# Fitting a nanobody to a patchwork of rings and charges

The target, a DUF4288 domain-containing protein from Gammaproteobacteria, poses a mixed chemical problem. Its helices and loops display greasy side chains alongside both acids and bases, so a binder has to cover the oily parts without stranding a charge away from water.

Target sequence: MLGLVKGNDQTIGFVYYCLLCGVINMDEVNRWAEKVIGENEVSDLPDYIFDLIDFKGEVTELRRLIGLFPSWECTKAQDRAVCGIAVKRGEKLSQDDVSFNEEQALEALKKHPEIEKLFRETFPFIDL

Starting nanobody: EVQLVESGGGLVQAGGSLRLSCVASGIDSNMIKMAWYRQPPGNERDWVATIRVTDTSYADSVKGRFTVSRDNAKNTLYLQMNSLEPEDTATYYCWDKFLAIWGQGTLVTVSS

The predicted pose of the binder on its target:
């Protein structure tokens, strides 16, 4: 249901994916953690969520803190849509990262409203 | 400990082919975004190819000759290099974005 633990990690997987792909920054991960704490019973949350509210370390430290390798499964088209969110937020795409340009990423986002919905639900504090 | 180990390099004649492997060990892999780089003797490390989910991209100098692929069951990234040229001589490195680590490299020498 929450998607925050091994065996059911899609929510933390999406957050981690967005962070590492430059769609969000660490401050936004901190704010997401605050949202999660505010919306749920403390007893339902894994301990690492509480450590994330002020975490400022490196990615390897973040992964160790979470205690699992979070995964979010997506199609190639959905990945392009996520890049479209990054483009809407002012990021540039480079050829050593992706095979497509900003216009293609934005078009993929239009074709995949489920990705924009997931992003807005996950990060309602971000004005997209 | 998490490691990337490249293999498959060696000496090959121009026009020949090699397949490089990069095996990730020490994790239940999340190898979604990986890349190959190469460092020619006396030069900087240059980007060669990237695989992101299933999407692939290539430097112009290798398009049509090199193919990157991944076998998730074996935690292995591959680089199939065809129609090799002496200018492809370099140490080839794999890179995992999510792990933020490099392999130690495998040397490819292409003789004329």
């Amino acid at each position: 249901m929450l998607g925050l633990v091994k065996g059911n990690d899609q929510t933390i997987g999406f957050v981690y994916y967005c962070l590492l792909c430059g769609v969000i920054n660490m401050d936004e991960v901190n704010r997401w953690a605050e949202k999660v704490i505010g919306e749920n019973e403390v007893s339902d949350l894994p301990d690492y969520i509480f450590d994330l509210i002020d975490f400022k370390g490196e990615v390897t430290e973040l992964r160790r803190l979470i205690g699992l390798f979070p995964s979010w499964e997506c199609t190639k088209a959905q990945d392009r849509a996520v890049c479209g969110i990054a483009v809407k937020r002012g990021e540039k795409l480079s050829q050593d990262d992706v095979s497509f340009n900003e216009e293609q990423a934005l078009e993929a986002l239009k074709k995949h409203p489920e990705i924009e919905k997931l992003f807005r639900e996950t990060f309602p504090f971000i004005d997209l | 400990e998490v490691q990337l180990v490249e293999s498959g390099g060696g000496l090959v004649q121009a026009g020949g082919s090699l397949r490089l492997s990069c095996v990730a060990s020490g994790i239940d892999s999340n190898m979604i975004k990986m890349a190959w780089y190469r460092q020619p003797p006396g030069n900087e490390r240059d980007w060669v190819a990237t695989i992101r989910v299933t999407d692939t991209s290539y430097a112009d100098s290798v398009k049509g000759r090199f193919t990157v692929s991944r076998d998730n069951a074996k935690n292995t990234l591959y680089l199939q290099m065809n129609s090799l040229e002496p200018e492809d001589t370099a140490t080839y490195y794999c890179w995992d974005k999510f792990l933020a680590i490099w392999g130690q490299g495998t040397l490819v020498t292409v003789s004329s």

All structures and binding effects here are model predictions, and experiments might show otherwise. Numbering runs sequentially along each chain, not by an antibody scheme. Each round applies script-chosen changes to the best design so far.

## CDR2 and the helix around target Asp79

Round 1 changes valine 53 to histidine in CDR2, the nanobody's second binding loop, and scores far above the start. Valine touches only target Asp79, whereas histidine also lies against Cys74 and Lys76. Next door, binder Thr54 gains a hydrogen bond to target Lys76. A flat ring probably covers this surface better than a short, branched side chain. His53 carries forward.

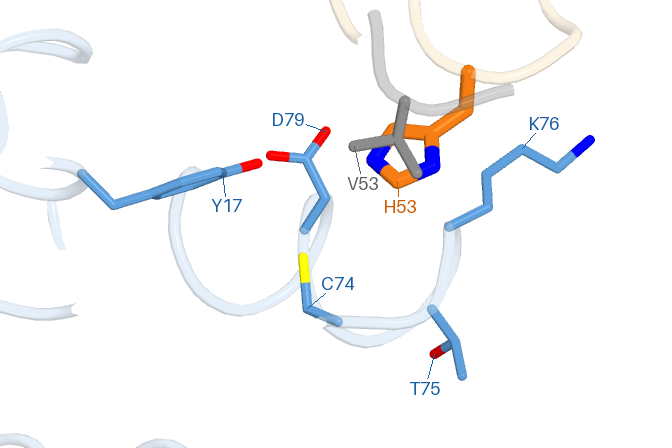
Valine 53 to histidine, with the old side chain gray, the new one orange, and target residues including Cys74, Lys76 and Asp79 blue. Here and below, any dashes link polar atoms that lie close in one sampled model; the text goes by what most predictions agree on, which may be fewer bonds.

## CDR3 and the target's aromatic patch

Round 2 changes phenylalanine 98 to valine in CDR3, with a strongly negative predicted effect. Binder Phe98 rests against target Tyr17 and Phe69 while its backbone hydrogen-bonds to Tyr16. Valine meets target Leu20 and Val59 instead, the pose moves, and binder Lys33 loses its salt bridge to target Asp97. The ring may help hold the whole nanobody in position.

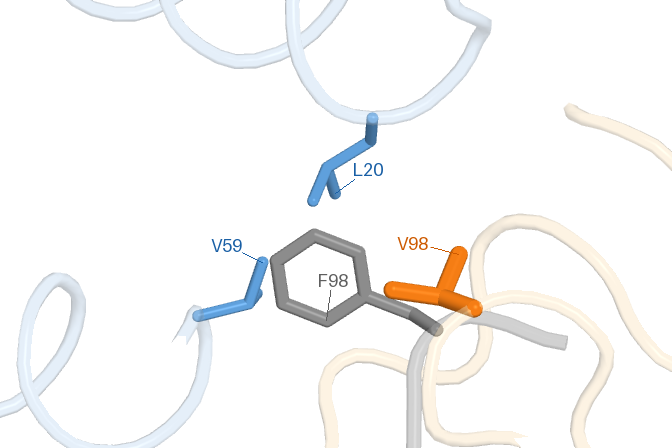
Phenylalanine 98 to valine beside target Leu20 and Val59, with the old binder laid onto the new pose.

In round 3, leucine 99 to tryptophan scores below the best design so far. Tryptophan keeps the backbone hydrogen bond to target Arg63 and the contact with Phe69, and adds packing against Arg63. These contacts do not explain the drop, though the bulk may be awkward to accommodate.

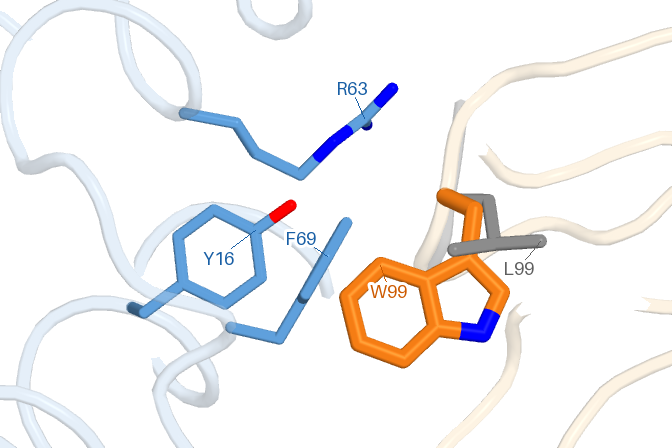
Leucine 99 to tryptophan near target Tyr16, Arg63 and Phe69.

## Across the CDR2 and CDR3 contacts

Aspartate 55 to glutamate, in round 4, makes essentially no predicted difference. Both CDR2 acids pair with target Arg80, hydrogen-bond to Ser99 and lean on Lys76. The longer one loses the salt bridge to Lys76, but the remaining contacts apparently suffice. Asp55 stays.

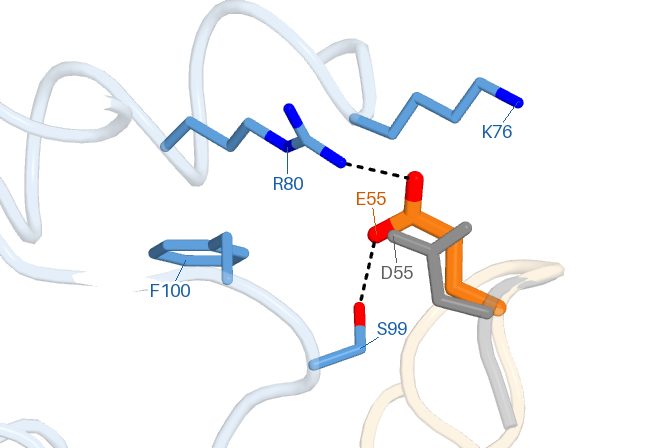
Aspartate 55 to glutamate among target Lys76, Arg80 and Ser99.

Round 5 combines histidine 53 to glycine with threonine 54 to aspartate and scores far below the best design so far. Glycine gives up the packing against target Cys74, Lys76 and Asp79. Aspartate, despite its complementary charge, only grazes the Lys76 that threonine hydrogen-bonds. Losing the ring is a plausible cause, but either change could contribute.

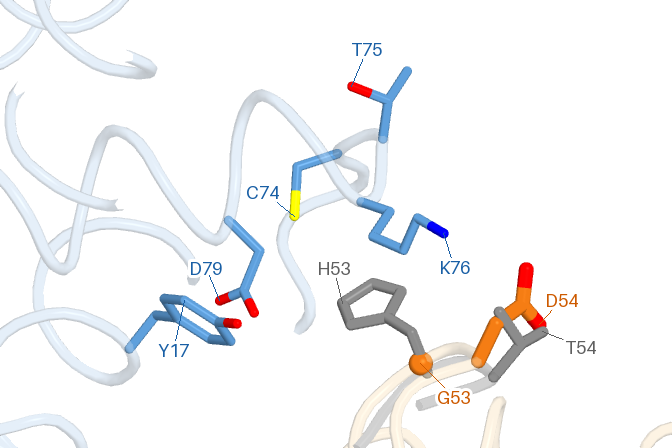
Histidine 53 to glycine and threonine 54 to aspartate, facing target Cys74, Lys76 and Asp79.

For round 6, phenylalanine 98 to tryptophan, the predicted effect is negative. The larger CDR3 ring keeps target Tyr17 and the backbone bond to Tyr16, but trades Phe69 for packing against Tyr16, Pro70 and Ser71. Together with the valine result, this suggests that phenylalanine is close to the size this patch accepts.

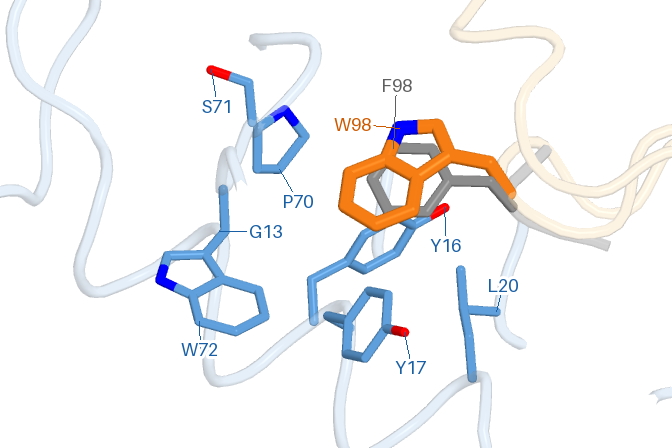
Phenylalanine 98 to tryptophan with target Tyr16, Tyr17, Pro70 and Ser71.

Round 7 pairs histidine 53 to phenylalanine with threonine 54 to glycine and scores about level, so neither is kept. Phenylalanine covers histidine's target partners plus Thr75. Glycine drops the hydrogen bond to target Lys76, and binder Lys33 and Asp55 also lose polar contacts. Gains and losses may cancel, or each may be small.

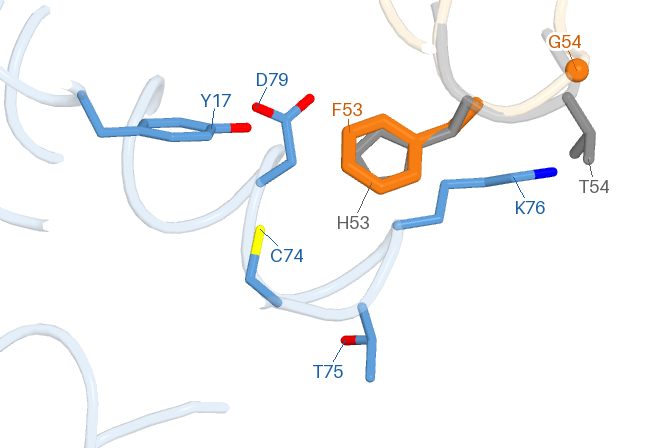
Histidine 53 to phenylalanine and threonine 54 to glycine beside target Cys74, Thr75, Lys76 and Asp79.

Aspartate 28 to valine and histidine 53 to methionine, in round 8, score below the best design so far. Binder position 28, in CDR1, makes no lasting contact either way. Methionine reaches the same target residues as phenylalanine, although a flexible chain may pay more to settle there. The cost cannot be assigned to either change alone.

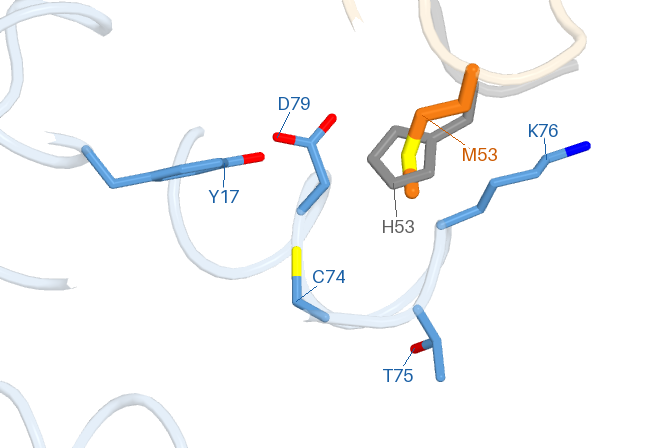
Histidine 53 to methionine against target Cys74, Thr75, Lys76 and Asp79.

Round 9 changes lysine 97 to arginine and alanine 100 to valine in CDR3, and the predicted effect is strongly negative. Arginine preserves the salt bridge to target Asp97 and the hydrogen bond to Leu20's backbone, but its packing moves from Cys21 to Asp97. Valine touches target Thr60 where alanine touches Val59. Two larger side chains may crowd this loop.

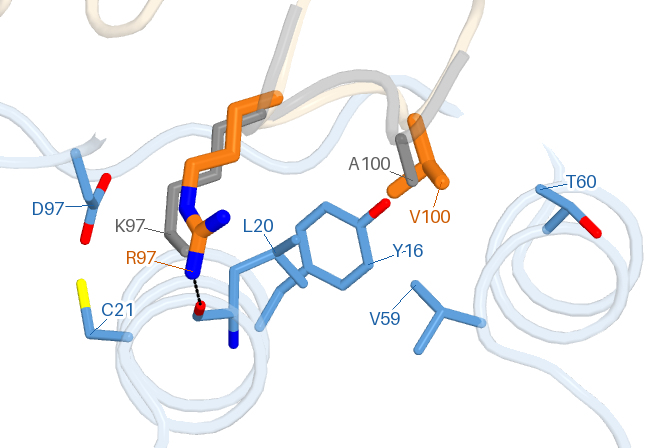
Lysine 97 to arginine and alanine 100 to valine, with target Leu20, Cys21, Val59, Thr60 and Asp97.

In round 10, leucine 99 to alanine scores above the best design so far and is kept. The backbone hydrogen bond to target Arg63 and the contact with Phe69 both survive. With alanine ahead of leucine, and leucine ahead of tryptophan, this position seems to work through its backbone and to prefer little bulk.

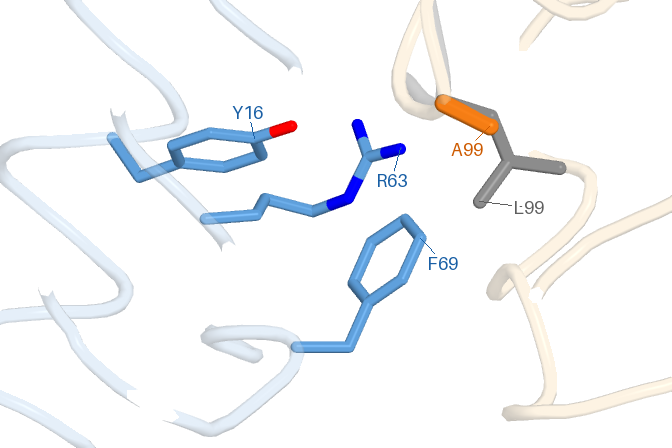
Leucine 99 to alanine near target Tyr16, Arg63 and Phe69.

## CDR1, CDR2 and the target's loops

Round 11 brings isoleucine 27 to arginine, arginine 52 to tyrosine and threonine 54 to valine, and scores far below the best design so far. Beforehand, binder Ile27 touches target Phe69, binder Arg52 bridges target Asp79 and Asp97, and binder Thr54 hydrogen-bonds to target Lys76. Afterward, the nanobody cannot be placed reliably. Removing a positive charge between two acids is a likely problem, but it is not tested alone.

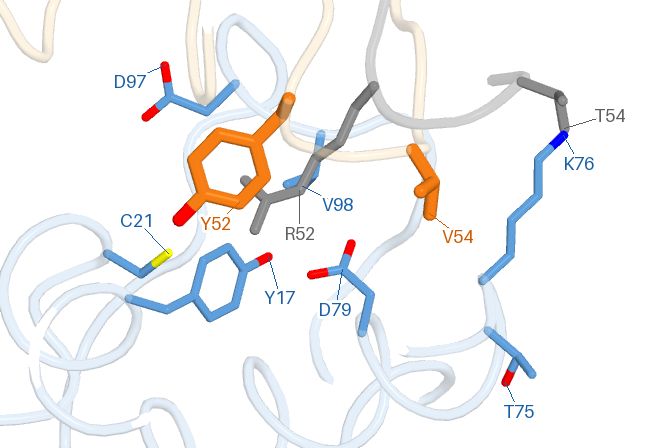
Arginine 52 to tyrosine and threonine 54 to valine, with target Lys76, Asp79, Asp97 and Val98.

Aspartate 28 to proline and lysine 33 to glutamine, in round 12, have a positive predicted effect, and both carry forward. Proline settles against target Phe69, which aspartate only brushes. Glutamine replaces the salt bridge to target Asp97 with hydrogen bonds to its side chain and backbone. The benefit could come from nonpolar packing, a stiffer CDR1 or the new polar arrangement.

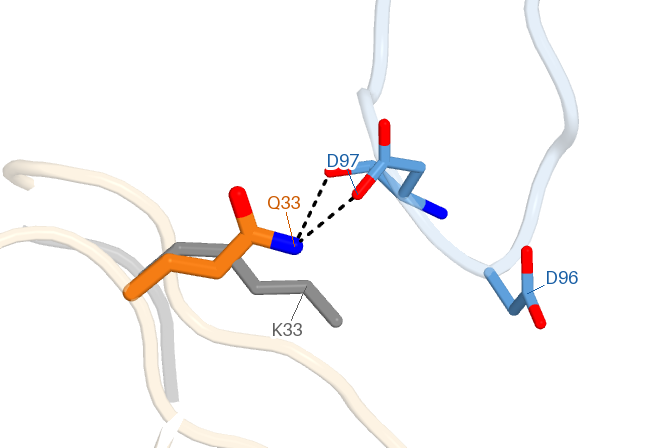
Lysine 33 to glutamine beside target Asp96 and Asp97.

Round 13 tries histidine 53 to phenylalanine alone, and the predicted effect is neutral. Histidine's hydrogen bond to target Tyr17, present in this design, gives way to packing against Thr75, while Lys76 and Asp79 stay covered. Ring shape appears to matter more than polarity. His53 remains.

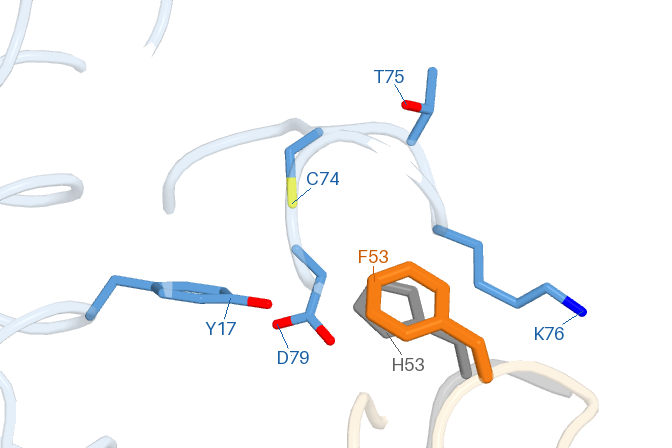
Histidine 53 to phenylalanine with target Tyr17, Thr75, Lys76 and Asp79.

In round 14, isoleucine 32 to phenylalanine, methionine 34 to threonine and histidine 53 to phenylalanine together score above the best design so far, and all are kept. Binder Phe53 spans target Cys74, Thr75, Lys76 and Asp79. Position 32 loses its contact with target Tyr17, and position 34 has no steady contact before or after. Elsewhere, binder Gln33 releases target Asp97, while binder Ile27 gains target Phe69 and binder Pro28 and Asn30 reach target Ser71. Since Phe53 alone is neutral, the CDR1 changes may help indirectly by reshaping their loop.

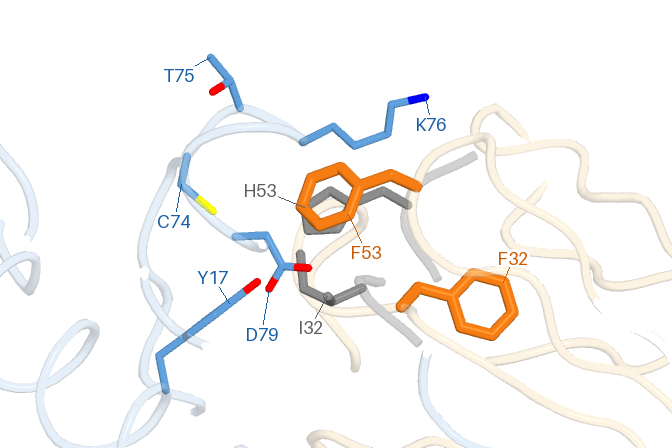
Histidine 53 to phenylalanine and isoleucine 32 to phenylalanine, with target Tyr17, Cys74, Thr75, Lys76 and Asp79.

Phenylalanine 53 to isoleucine, in round 15, has a strongly negative predicted effect. Isoleucine retains target Lys76 and Asp79 but misses Cys74 and Thr75, and binder Asn30 loses its hydrogen bonds to target Ser71 and Trp72. As with the original valine, a greasy, branched side chain seems a poor substitute for a ring.

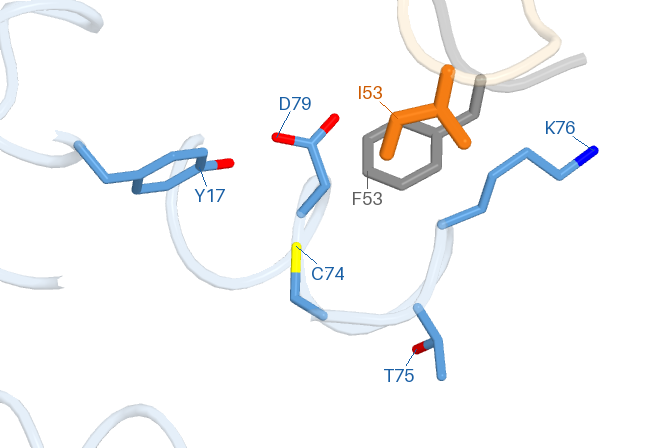
Phenylalanine 53 to isoleucine facing target Cys74, Thr75, Lys76 and Asp79.

Round 16 combines isoleucine 27 to leucine, threonine 54 to glycine and threonine 56 to leucine, scoring below the best design so far. Position 27 still touches target Phe69, and position 56 still skims target Ser99. Glycine forfeits the bond to target Lys76, and binder Asn30 again loses its hydrogen bonds. New bonds to target Asp97 apparently do not compensate, though no single change can be blamed.

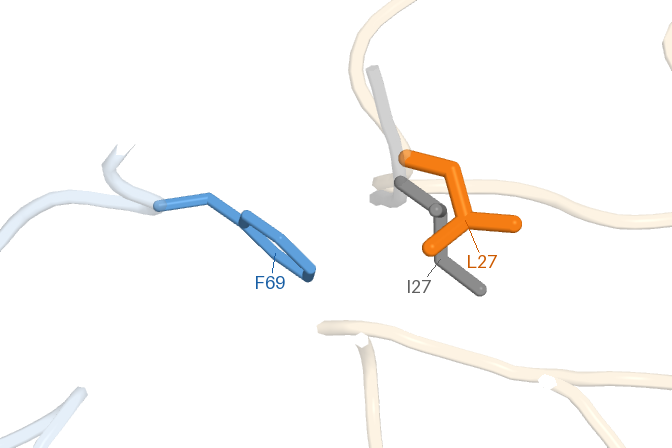
Isoleucine 27 to leucine beside target Phe69.

In round 17, asparagine 30 to serine scores about the same, so Asn30 stays. Serine keeps the contact with target Glu73 but lacks the hydrogen bonds to Ser71 and the Trp72 backbone. Those bonds therefore seem dispensable, and their loss probably does not explain the previous two results.

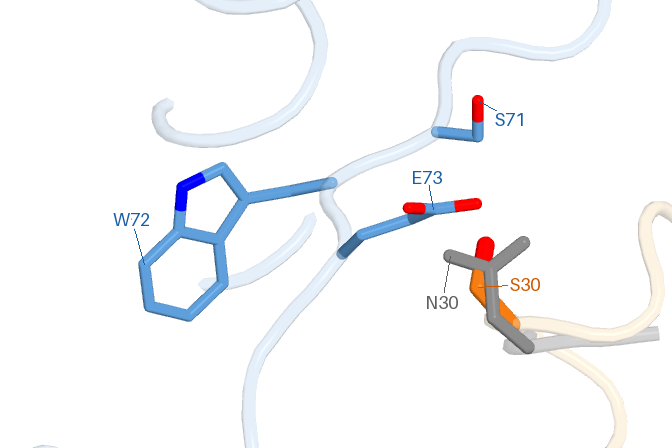
Asparagine 30 to serine along target Ser71, Trp72 and Glu73.

## The whole interface

The best design overall comes from round 14 and scores far above the start, with a confidently predicted interface. It carries Pro28, Phe32, Gln33, Thr34, Phe53 and Ala99.

Final nanobody: EVQLVESGGGLVQAGGSLRLSCVASGIPSNMFQTAWYRQPPGNERDWVATIRFTDTSYADSVKGRFTVSRDNAKNTLYLQMNSLEPEDTATYYCWDKFAAIWGQGTLVTVSS

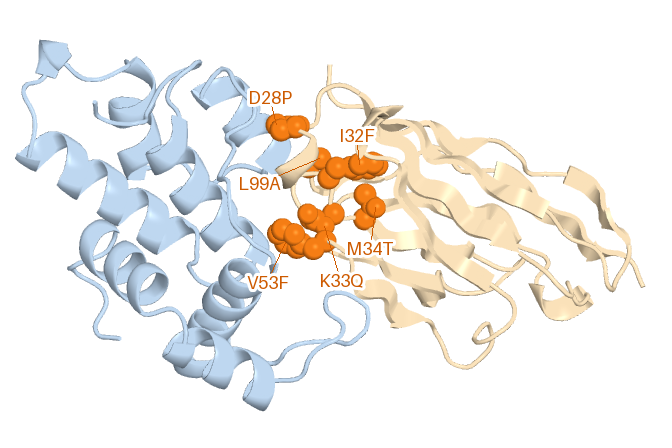
The final complex, with the target pale blue, the binder pale orange and side chains that differ from the start as orange spheres.

The predictions favor two aromatic anchors on the binder: histidine or phenylalanine at 53, against target Lys76 and Asp79, and phenylalanine at 98, against target Tyr17 and Phe69. Around them, the favored designs retain complementary charges. Binder Arg52 and Lys97 meet the target's acids, and an acid at binder position 55 faces target Arg80. Alanine suits position 99, while Pro28 with Gln33, and Phe32 with Thr34 and Phe53, are supported only as combinations.

The predictions argue against branched aliphatic side chains at binder position 53, valine or tryptophan at 98, and bulk at 99. More tentatively, they discourage replacing Arg52 or enlarging Lys97 and Ala100 together. On this surface, they favor a side chain whose shape fits over one that simply touches more.